# Substitutions in a minibinder against restriction endonuclease subunit R

The starting design is a 66-residue minibinder with four helices. Its target is restriction endonuclease subunit R from a Bacteroidales bacterium, possibly just one domain of that protein.

Target sequence: MQRLNLPEYPAKTRVVDGQQQIFDDVRMKYVALIPEEWVRQQFIGYLINDRKYPKSLIAVEHPLTINGVSHRADIVVFKSDGKPLVVVECKAPEVAISQNVVQQISRYNIFLKAPILILTNGITHFCAQIDFGSSSSKQLTTIPFYDELKMIYV

Starting binder sequence: QINIFDLLAQSEIDEAKESGDEDYEKVTSEDIIKIFRESNSFEELKEAMEKAGLGKAYEKFVKEIQ

All structures and binding effects here are computed with a model, not measured.

The binder's first helix lays I4, F5, L7 and L8 across the target's helix at Q99–I110 and the neighbouring strands, while binder S11 and E12 make polar contacts with target R107. From the other helices, F36 rests on target I110, and F42, L45 and F61 gather around target F111. Binder E64 and I65 also reach target R107.

Each mutant is made from, and compared with, the parent sequence, meaning the best design so far.

## 1. E64L

With E64L, the binder is predicted to bind the target more readily. E64, in helix 4, both packs against target R107 and forms a salt bridge with it. Leucine keeps only the packing. An exposed salt bridge often gains little over hydration, so covering the arginine's aliphatic stem may be worth more here. This mutant becomes the parent sequence.

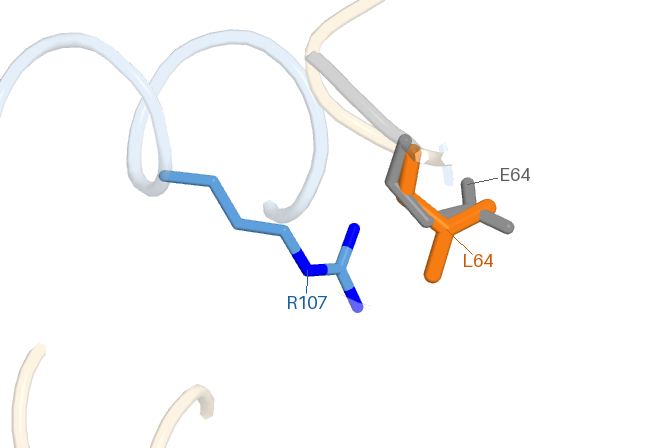
E64L beside target R107, with the old side chain in gray, the new one in orange and target residues in blue. In every panel, a dashed line is a polar contact in that particular model; the text goes by what most predictions agree on, which may be fewer bonds.

## 2. I4T, F42A, F61V

In this mutant, I4T, F42A and F61V diminish predicted binding, and the model cannot place the binder reliably. In the parent, I4 sits on target V102, F126 and S137, F42 on target I66 and F111, and F61 on target R107. Each substitution removes nonpolar surface, but their effects cannot be separated. The parent sequence stays.

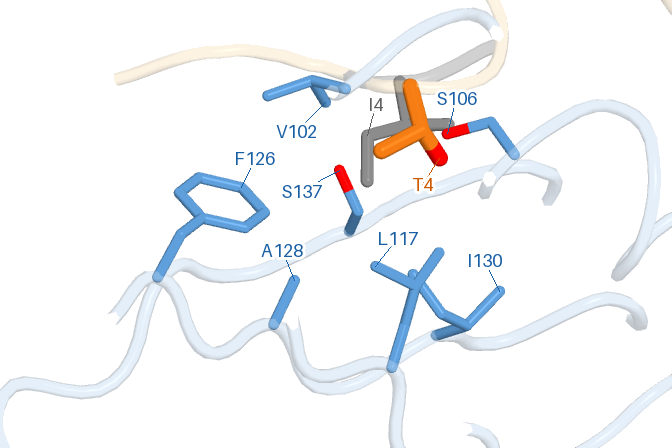
I4T with target V102, F126, A128 and I130.

## 3. I4H, F42L, F61D

If you make I4H, F42L and F61D, expected binding goes down sharply, and the pose becomes uncertain. Histidine brings polar atoms to the site by target F126, and leucine offers less surface to target F111. Aspartate could in principle pair with target R107, but cannot reproduce the broad face of F61. Any of these may contribute, and none is kept.

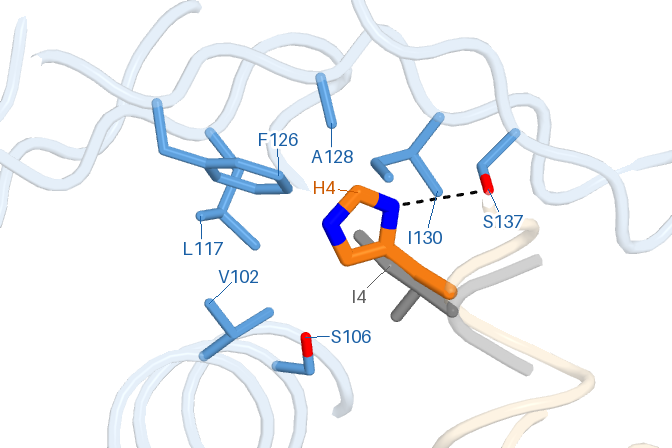
I4H with target V102, F126 and S137.

## 4. F5H, L7K, L45Y

After F5H, L7K and L45Y, the binder is predicted to bind much more loosely, with no dependable pose. In helix 1, F5 normally covers target I130 and F132, and L7 lies along target Q99, V102 and Q103. In helix 3, L45 meets target F111. Adding polarity at all these packing sites plausibly weakens the interface. The parent sequence is unchanged.

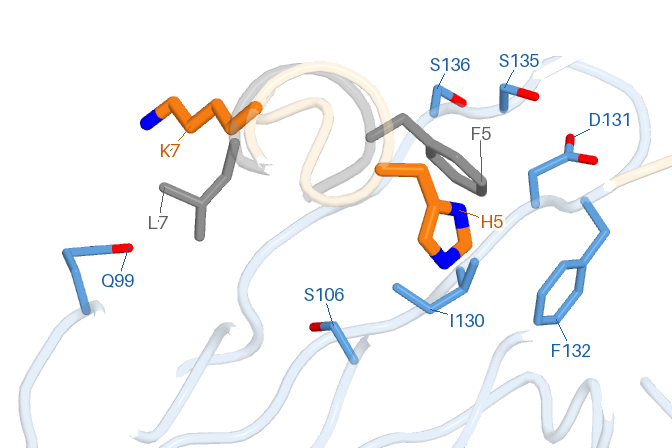
F5H and L7K with target Q99, I130 and F132.

## 5. F36L, R37G, K63E

In this binder, F36L, R37G and K63E together boost predicted binding. In helix 2, the packing of F36 on target I110 gives way to a leucine that only grazes I110 and K113. G37 loses the arginine's hydrogen bond to target S135 and just brushes target K113. Position 63 has no persistent contact before or after.

Binder N3 also loses its bond to the backbone of target S135, E12 its salt bridge to target R107, and I65 its packing on target H71. These losses do not explain the gain. All three substitutions carry forward.

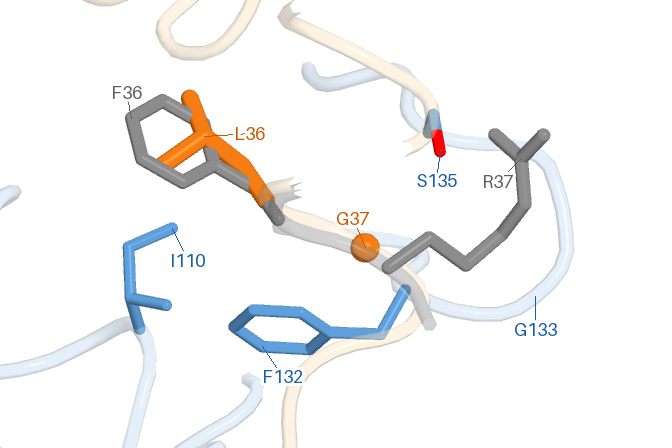
R37G and F36L with target I110, F132 and S135.

## 6. N3S, L8W, L36I

As modelled, N3S, L8W and L36I are a large loss for binding, leaving the binder's placement in doubt. N3 and L36 make only glancing contacts in the parent, whereas L8 fits against target Q103, S106 and I110. Tryptophan may be too bulky for that seat, though it is not tested alone. The mutant is dropped.

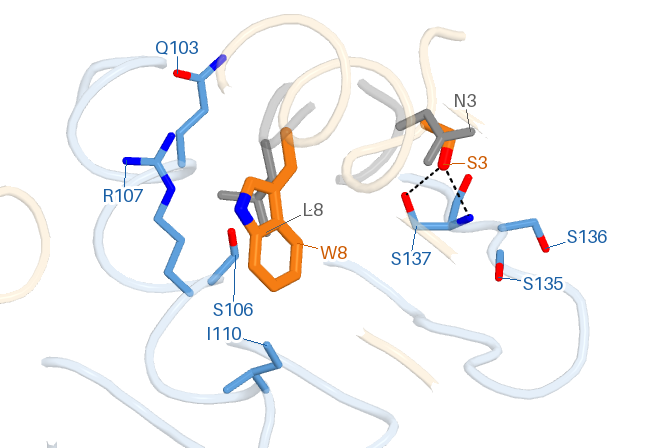
L8W and N3S with target Q103, S106, I110 and S137.

## 7. F42A

With F42A, the binder is expected to bind the target more readily. The helix 3 phenylalanine touches target I66, N67 and F111, while alanine keeps only F111. In exchange, binder L36 and F61 now pack on target I110, and I65 regains target H71. Removing the ring seems to let neighbouring residues settle closer.

This points toward I4T or F61V as the trouble in mutant 2, although the parent differs. F42A joins the parent sequence.

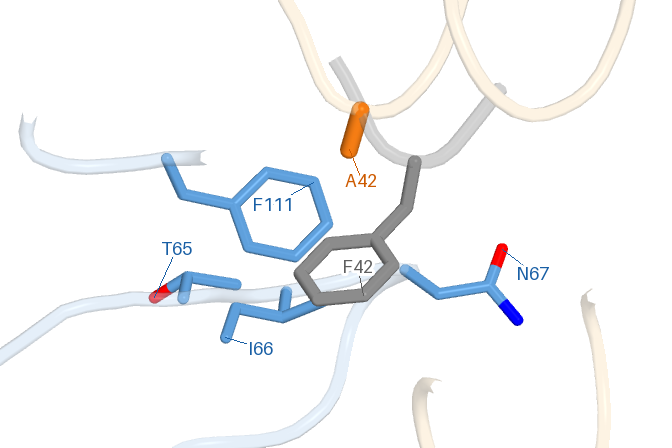
F42A with target I66, N67 and F111.

## 8. I4Y, F5T, A42L

The mutant carrying I4Y, F5T and A42L has greatly diminished predicted binding and no trustworthy pose. Tyrosine may crowd the site of I4 by target F126, and threonine cannot span target I130 and F132 as F5 does. Leucine restores bulk beside target F111. The blame cannot be divided, and the parent sequence stands.

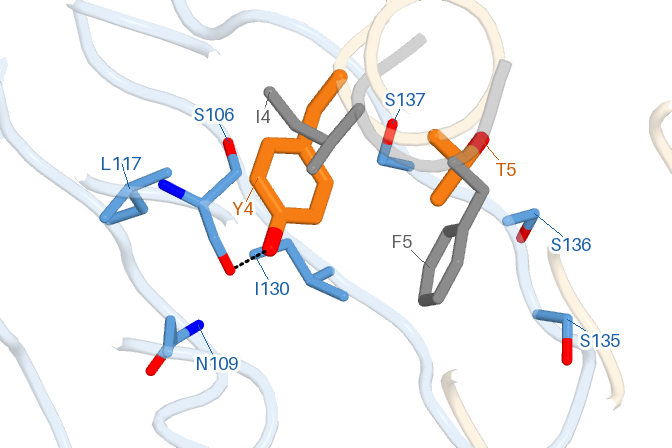
I4Y and F5T with target S106, I130 and S137.

## 9. S11E

If you make S11E, computed binding goes down steeply. The helix 1 serine hydrogen-bonds to target R107, and glutamate replaces that bond with a salt bridge. The contacts alone do not explain the drop. Perhaps the longer, charged side chain is costly to fit and dehydrate where a small hydroxyl already reaches. S11 is retained.

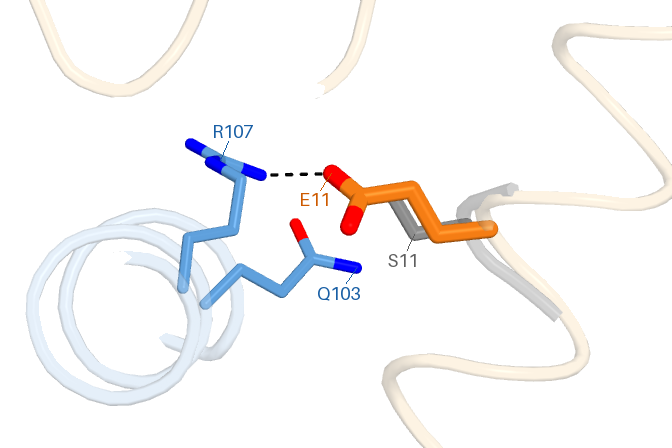
S11E with target Q103 and R107.

## 10. L36I, N40D, A42Q

After L36I, N40D and A42Q, the binder is predicted to bind far more loosely, and its pose is unresolved. Parent L36 packs on target I110 and hydrogen-bonds through its backbone to target K113, which loop residue N40 only skims. Branched isoleucine could disturb that arrangement, and glutamine puts a larger, polar group against target F111. Any attraction between D40 and target K113 appears insufficient. None is adopted.

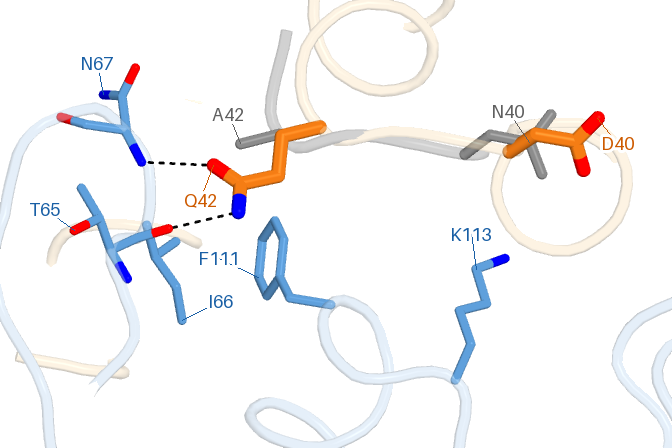
A42Q and N40D with target I66, N67, F111 and K113.

## 11. L8T

In this binder, L8T greatly reduces predicted binding, and the model finds no convincing pose. L8 packs on target S106 and I110. Threonine is shorter, more polar and less suited to a helix, so it probably fills that site poorly. Taken with the mutant containing L8W, this suggests a need for a medium-sized hydrophobic residue. L8 stays.

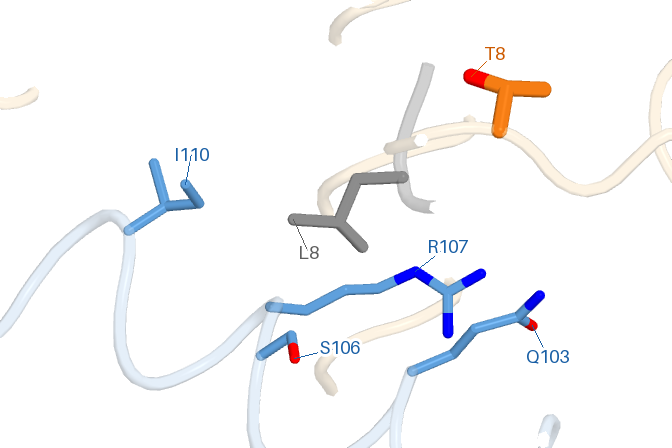
L8T, laid onto the parent's pose, with target Q103, S106, R107 and I110.

## 12. I4V

By the model's account, I4V is close to a non-event for binding. Valine keeps the packing and backbone hydrogen bond at target S137 but trades target F126 for I130, while binder L8 picks up target Q103. The site appears to accept a slightly smaller branched hydrophobe. With no clear gain, the parent sequence keeps I4.

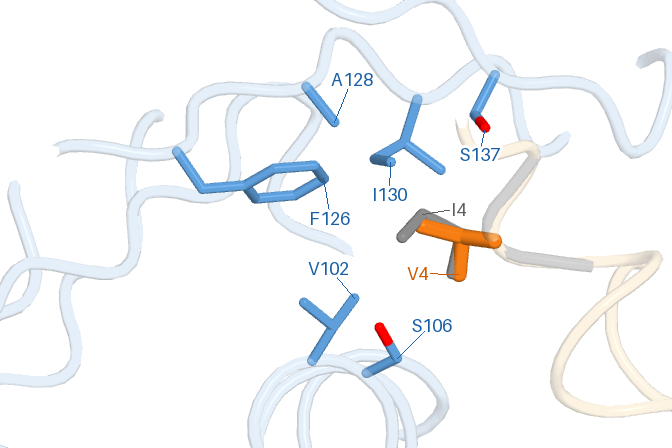
I4V with target F126, I130 and S137.

## 13. F5N

With F5N, the binder is predicted to bind the target far less readily, and no reliable pose emerges. F5 spreads over target I130, F132, S135 and S136, a surface that a small polar amide is unlikely to cover. This substitution alone could account for a loss as large as those seen with F5H and F5T in combination. It is discarded.

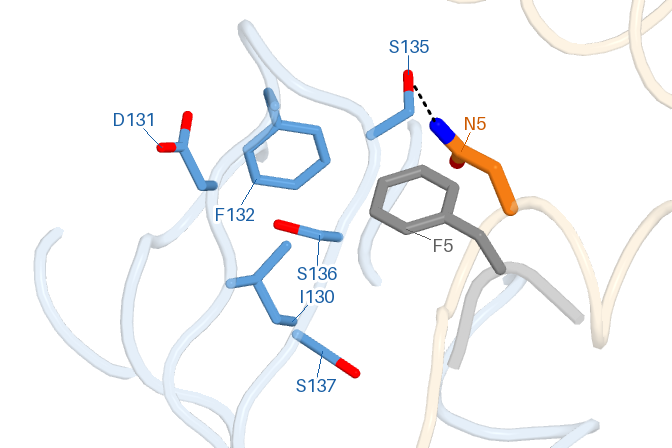
F5N with target I130, F132, S135 and S136.

## 14. I33K, S41T, V62I

In this mutant, I33K, S41T and V62I enhance predicted binding. In helix 2, a faint contact between I33 and target S135 becomes a backbone hydrogen bond from K33. Loop position 41 only brushes target F111 with either residue. In helix 4, isoleucine keeps valine's contact with target N67 and extends to F111.

The extra packing and the hydrogen bond are both plausible contributors, but neither is isolated. All three enter the parent sequence.

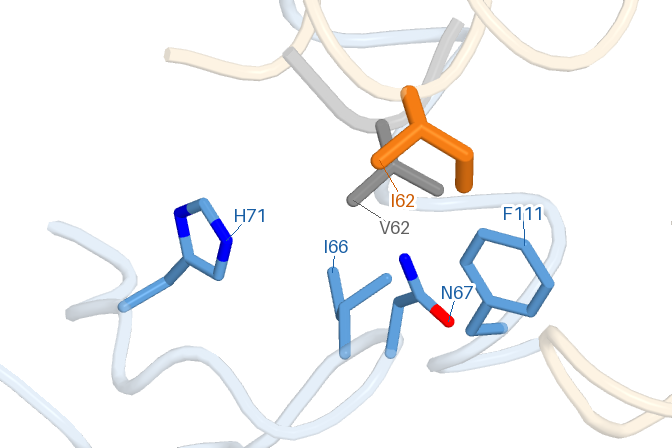
V62I with target I66, N67, H71 and F111.

## 15. I4V

If you make I4V in the new parent, expected binding roughly stays put. The side chain again moves from target F126 to I130, and the backbone bond to target S137 survives. Binder N3 gains a hydrogen bond to that same serine. The exchange looks even, so I4 remains.

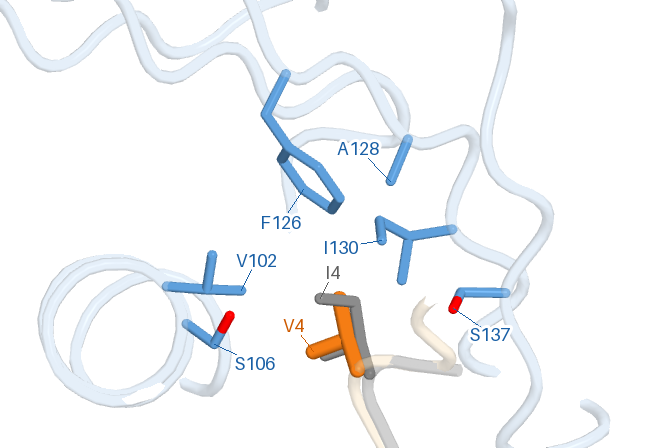
I4V with target V102, F126, I130 and S137.

## 16. S11E

After S11E, this parent is predicted to bind much more loosely. S11 still hydrogen-bonds to target R107, but this time the glutamate mutant has no credible pose. A large loss in both backgrounds suggests that the position suits a small, neutral partner for the arginine. The parent sequence is kept.

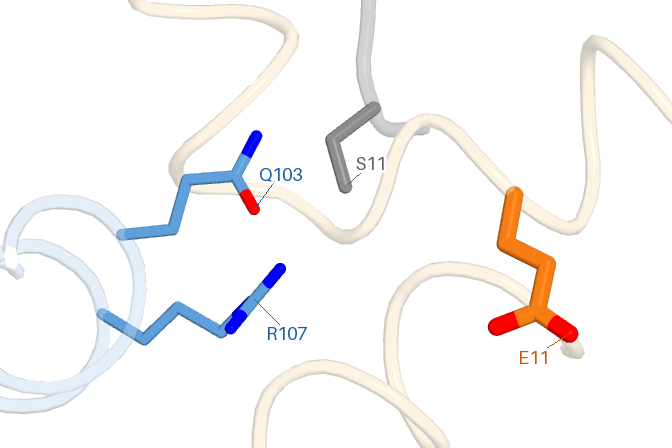
S11E, laid onto the parent's pose, with target Q103 and R107.

## 17. F61Q

In this binder, F61Q strongly reduces computed binding. The helix 4 ring packs on target R107, I110 and F111. Glutamine still touches R107 and adds a hydrogen bond to it, but leaves both hydrophobic residues.

Contacts shift elsewhere too: binder I2 loses target F126 and Q139, and A42 loses target N67, while I4, L8 and I62 gain packing. These gains and the new bond apparently cannot replace the aromatic ring. F61 stays.

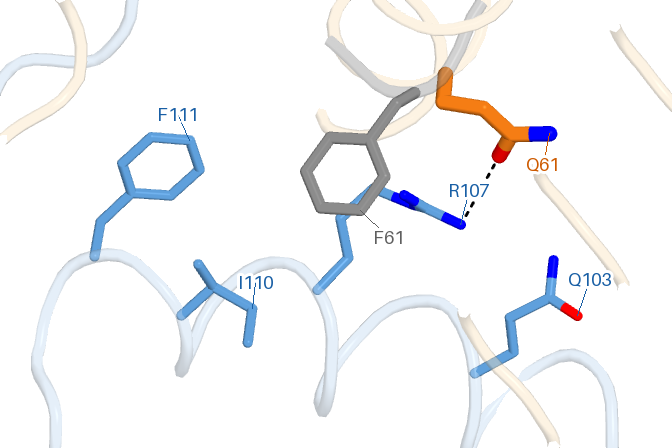
F61Q with target R107, I110 and F111.

## 18. I2F, I4V, G55I

As modelled, I2F, I4V and G55I make little difference to binding. In the N-terminal loop, F2 keeps isoleucine's contact with target F126, adds V102, and moves its backbone bond from target Q139 to S137. V4 loses target F126 but keeps its own backbone bond. Position 55 has no lasting contact either way.

Binder N3 gains contacts with target S136 and S137, while I65 loses target H71. The changes seem to cancel, and the parent sequence stays.

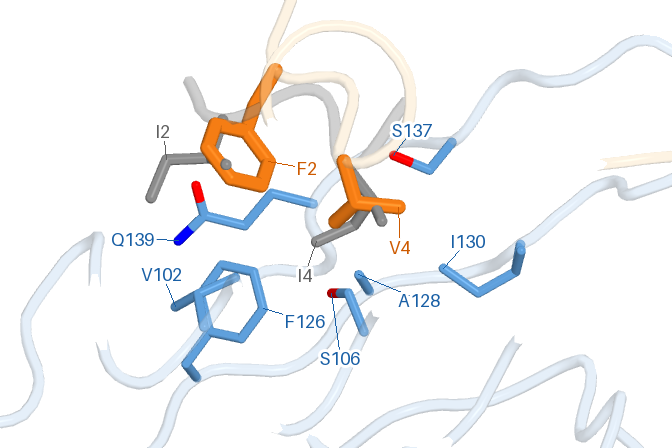
I4V and I2F with target V102, F126, S137 and Q139.

## 19. I2F, I4V, S11E

With I2F, I4V and S11E, the binder is expected to bind the target far less readily. F2 shifts to target Q99 and V102, and V4 to target Q103, both losing F126 and their backbone bonds to the target strand. E11 has no stable contact, and binder L7 leaves target V102.

Helix 1 appears displaced. S11E is the likely cause, since it is damaging alone and the other substitutions were tolerated in mutant 18. This mutant is not kept.

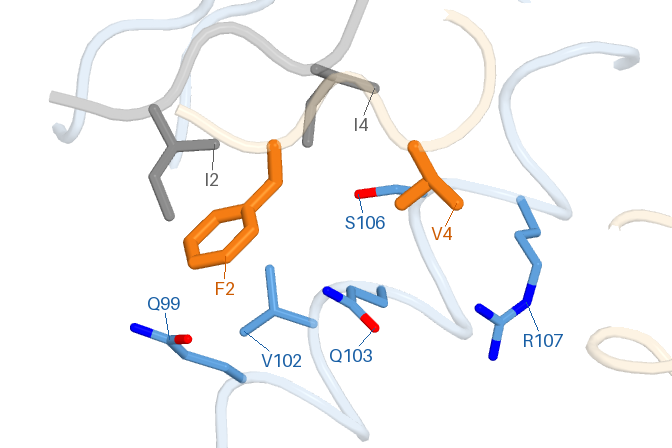
I2F and I4V, with the old binder laid onto the new pose, beside target Q99, V102 and Q103.

## The final design

The best design is mutant 14, carrying I33K, F36L, R37G, S41T, F42A, V62I, K63E and E64L. Its predicted binding is far better than that of the start, and its interface is modelled with confidence.

Final binder sequence: QINIFDLLAQSEIDEAKESGDEDYEKVTSEDIKKILGESNTAEELKEAMEKAGLGKAYEKFIELIQ

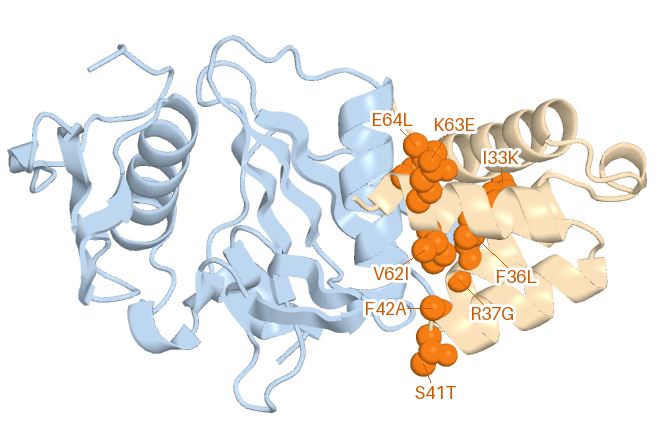
The final complex, with the target pale blue, the binder pale orange and side chains that differ from the start as orange spheres.

## What this target wants

The predictions favor hydrophobic coverage of two target regions. On the strands, binder F5 supplies an aromatic ring over target I130 and F132, and position 4 takes isoleucine or valine. Backbone hydrogen bonds from binder I2 and I4 hold target Q139 and S137.

On the target's helix, the favored arrangement places binder L7 against V102, L8 against S106 and I110, and F61 across R107, I110 and F111. Binder L45, I62 and I65 add nonpolar packing around target F111, and alanine does better than phenylalanine at binder position 42. The binder backbone at L36, G37 and S39 engages target K113.

Beside target R107, the predictions favor serine at binder position 11 and leucine at 64, each over glutamate. They argue against polar replacements for binder F5, L8 and F61, and against adding a salt bridge or hydrogen bond at the expense of a close fit.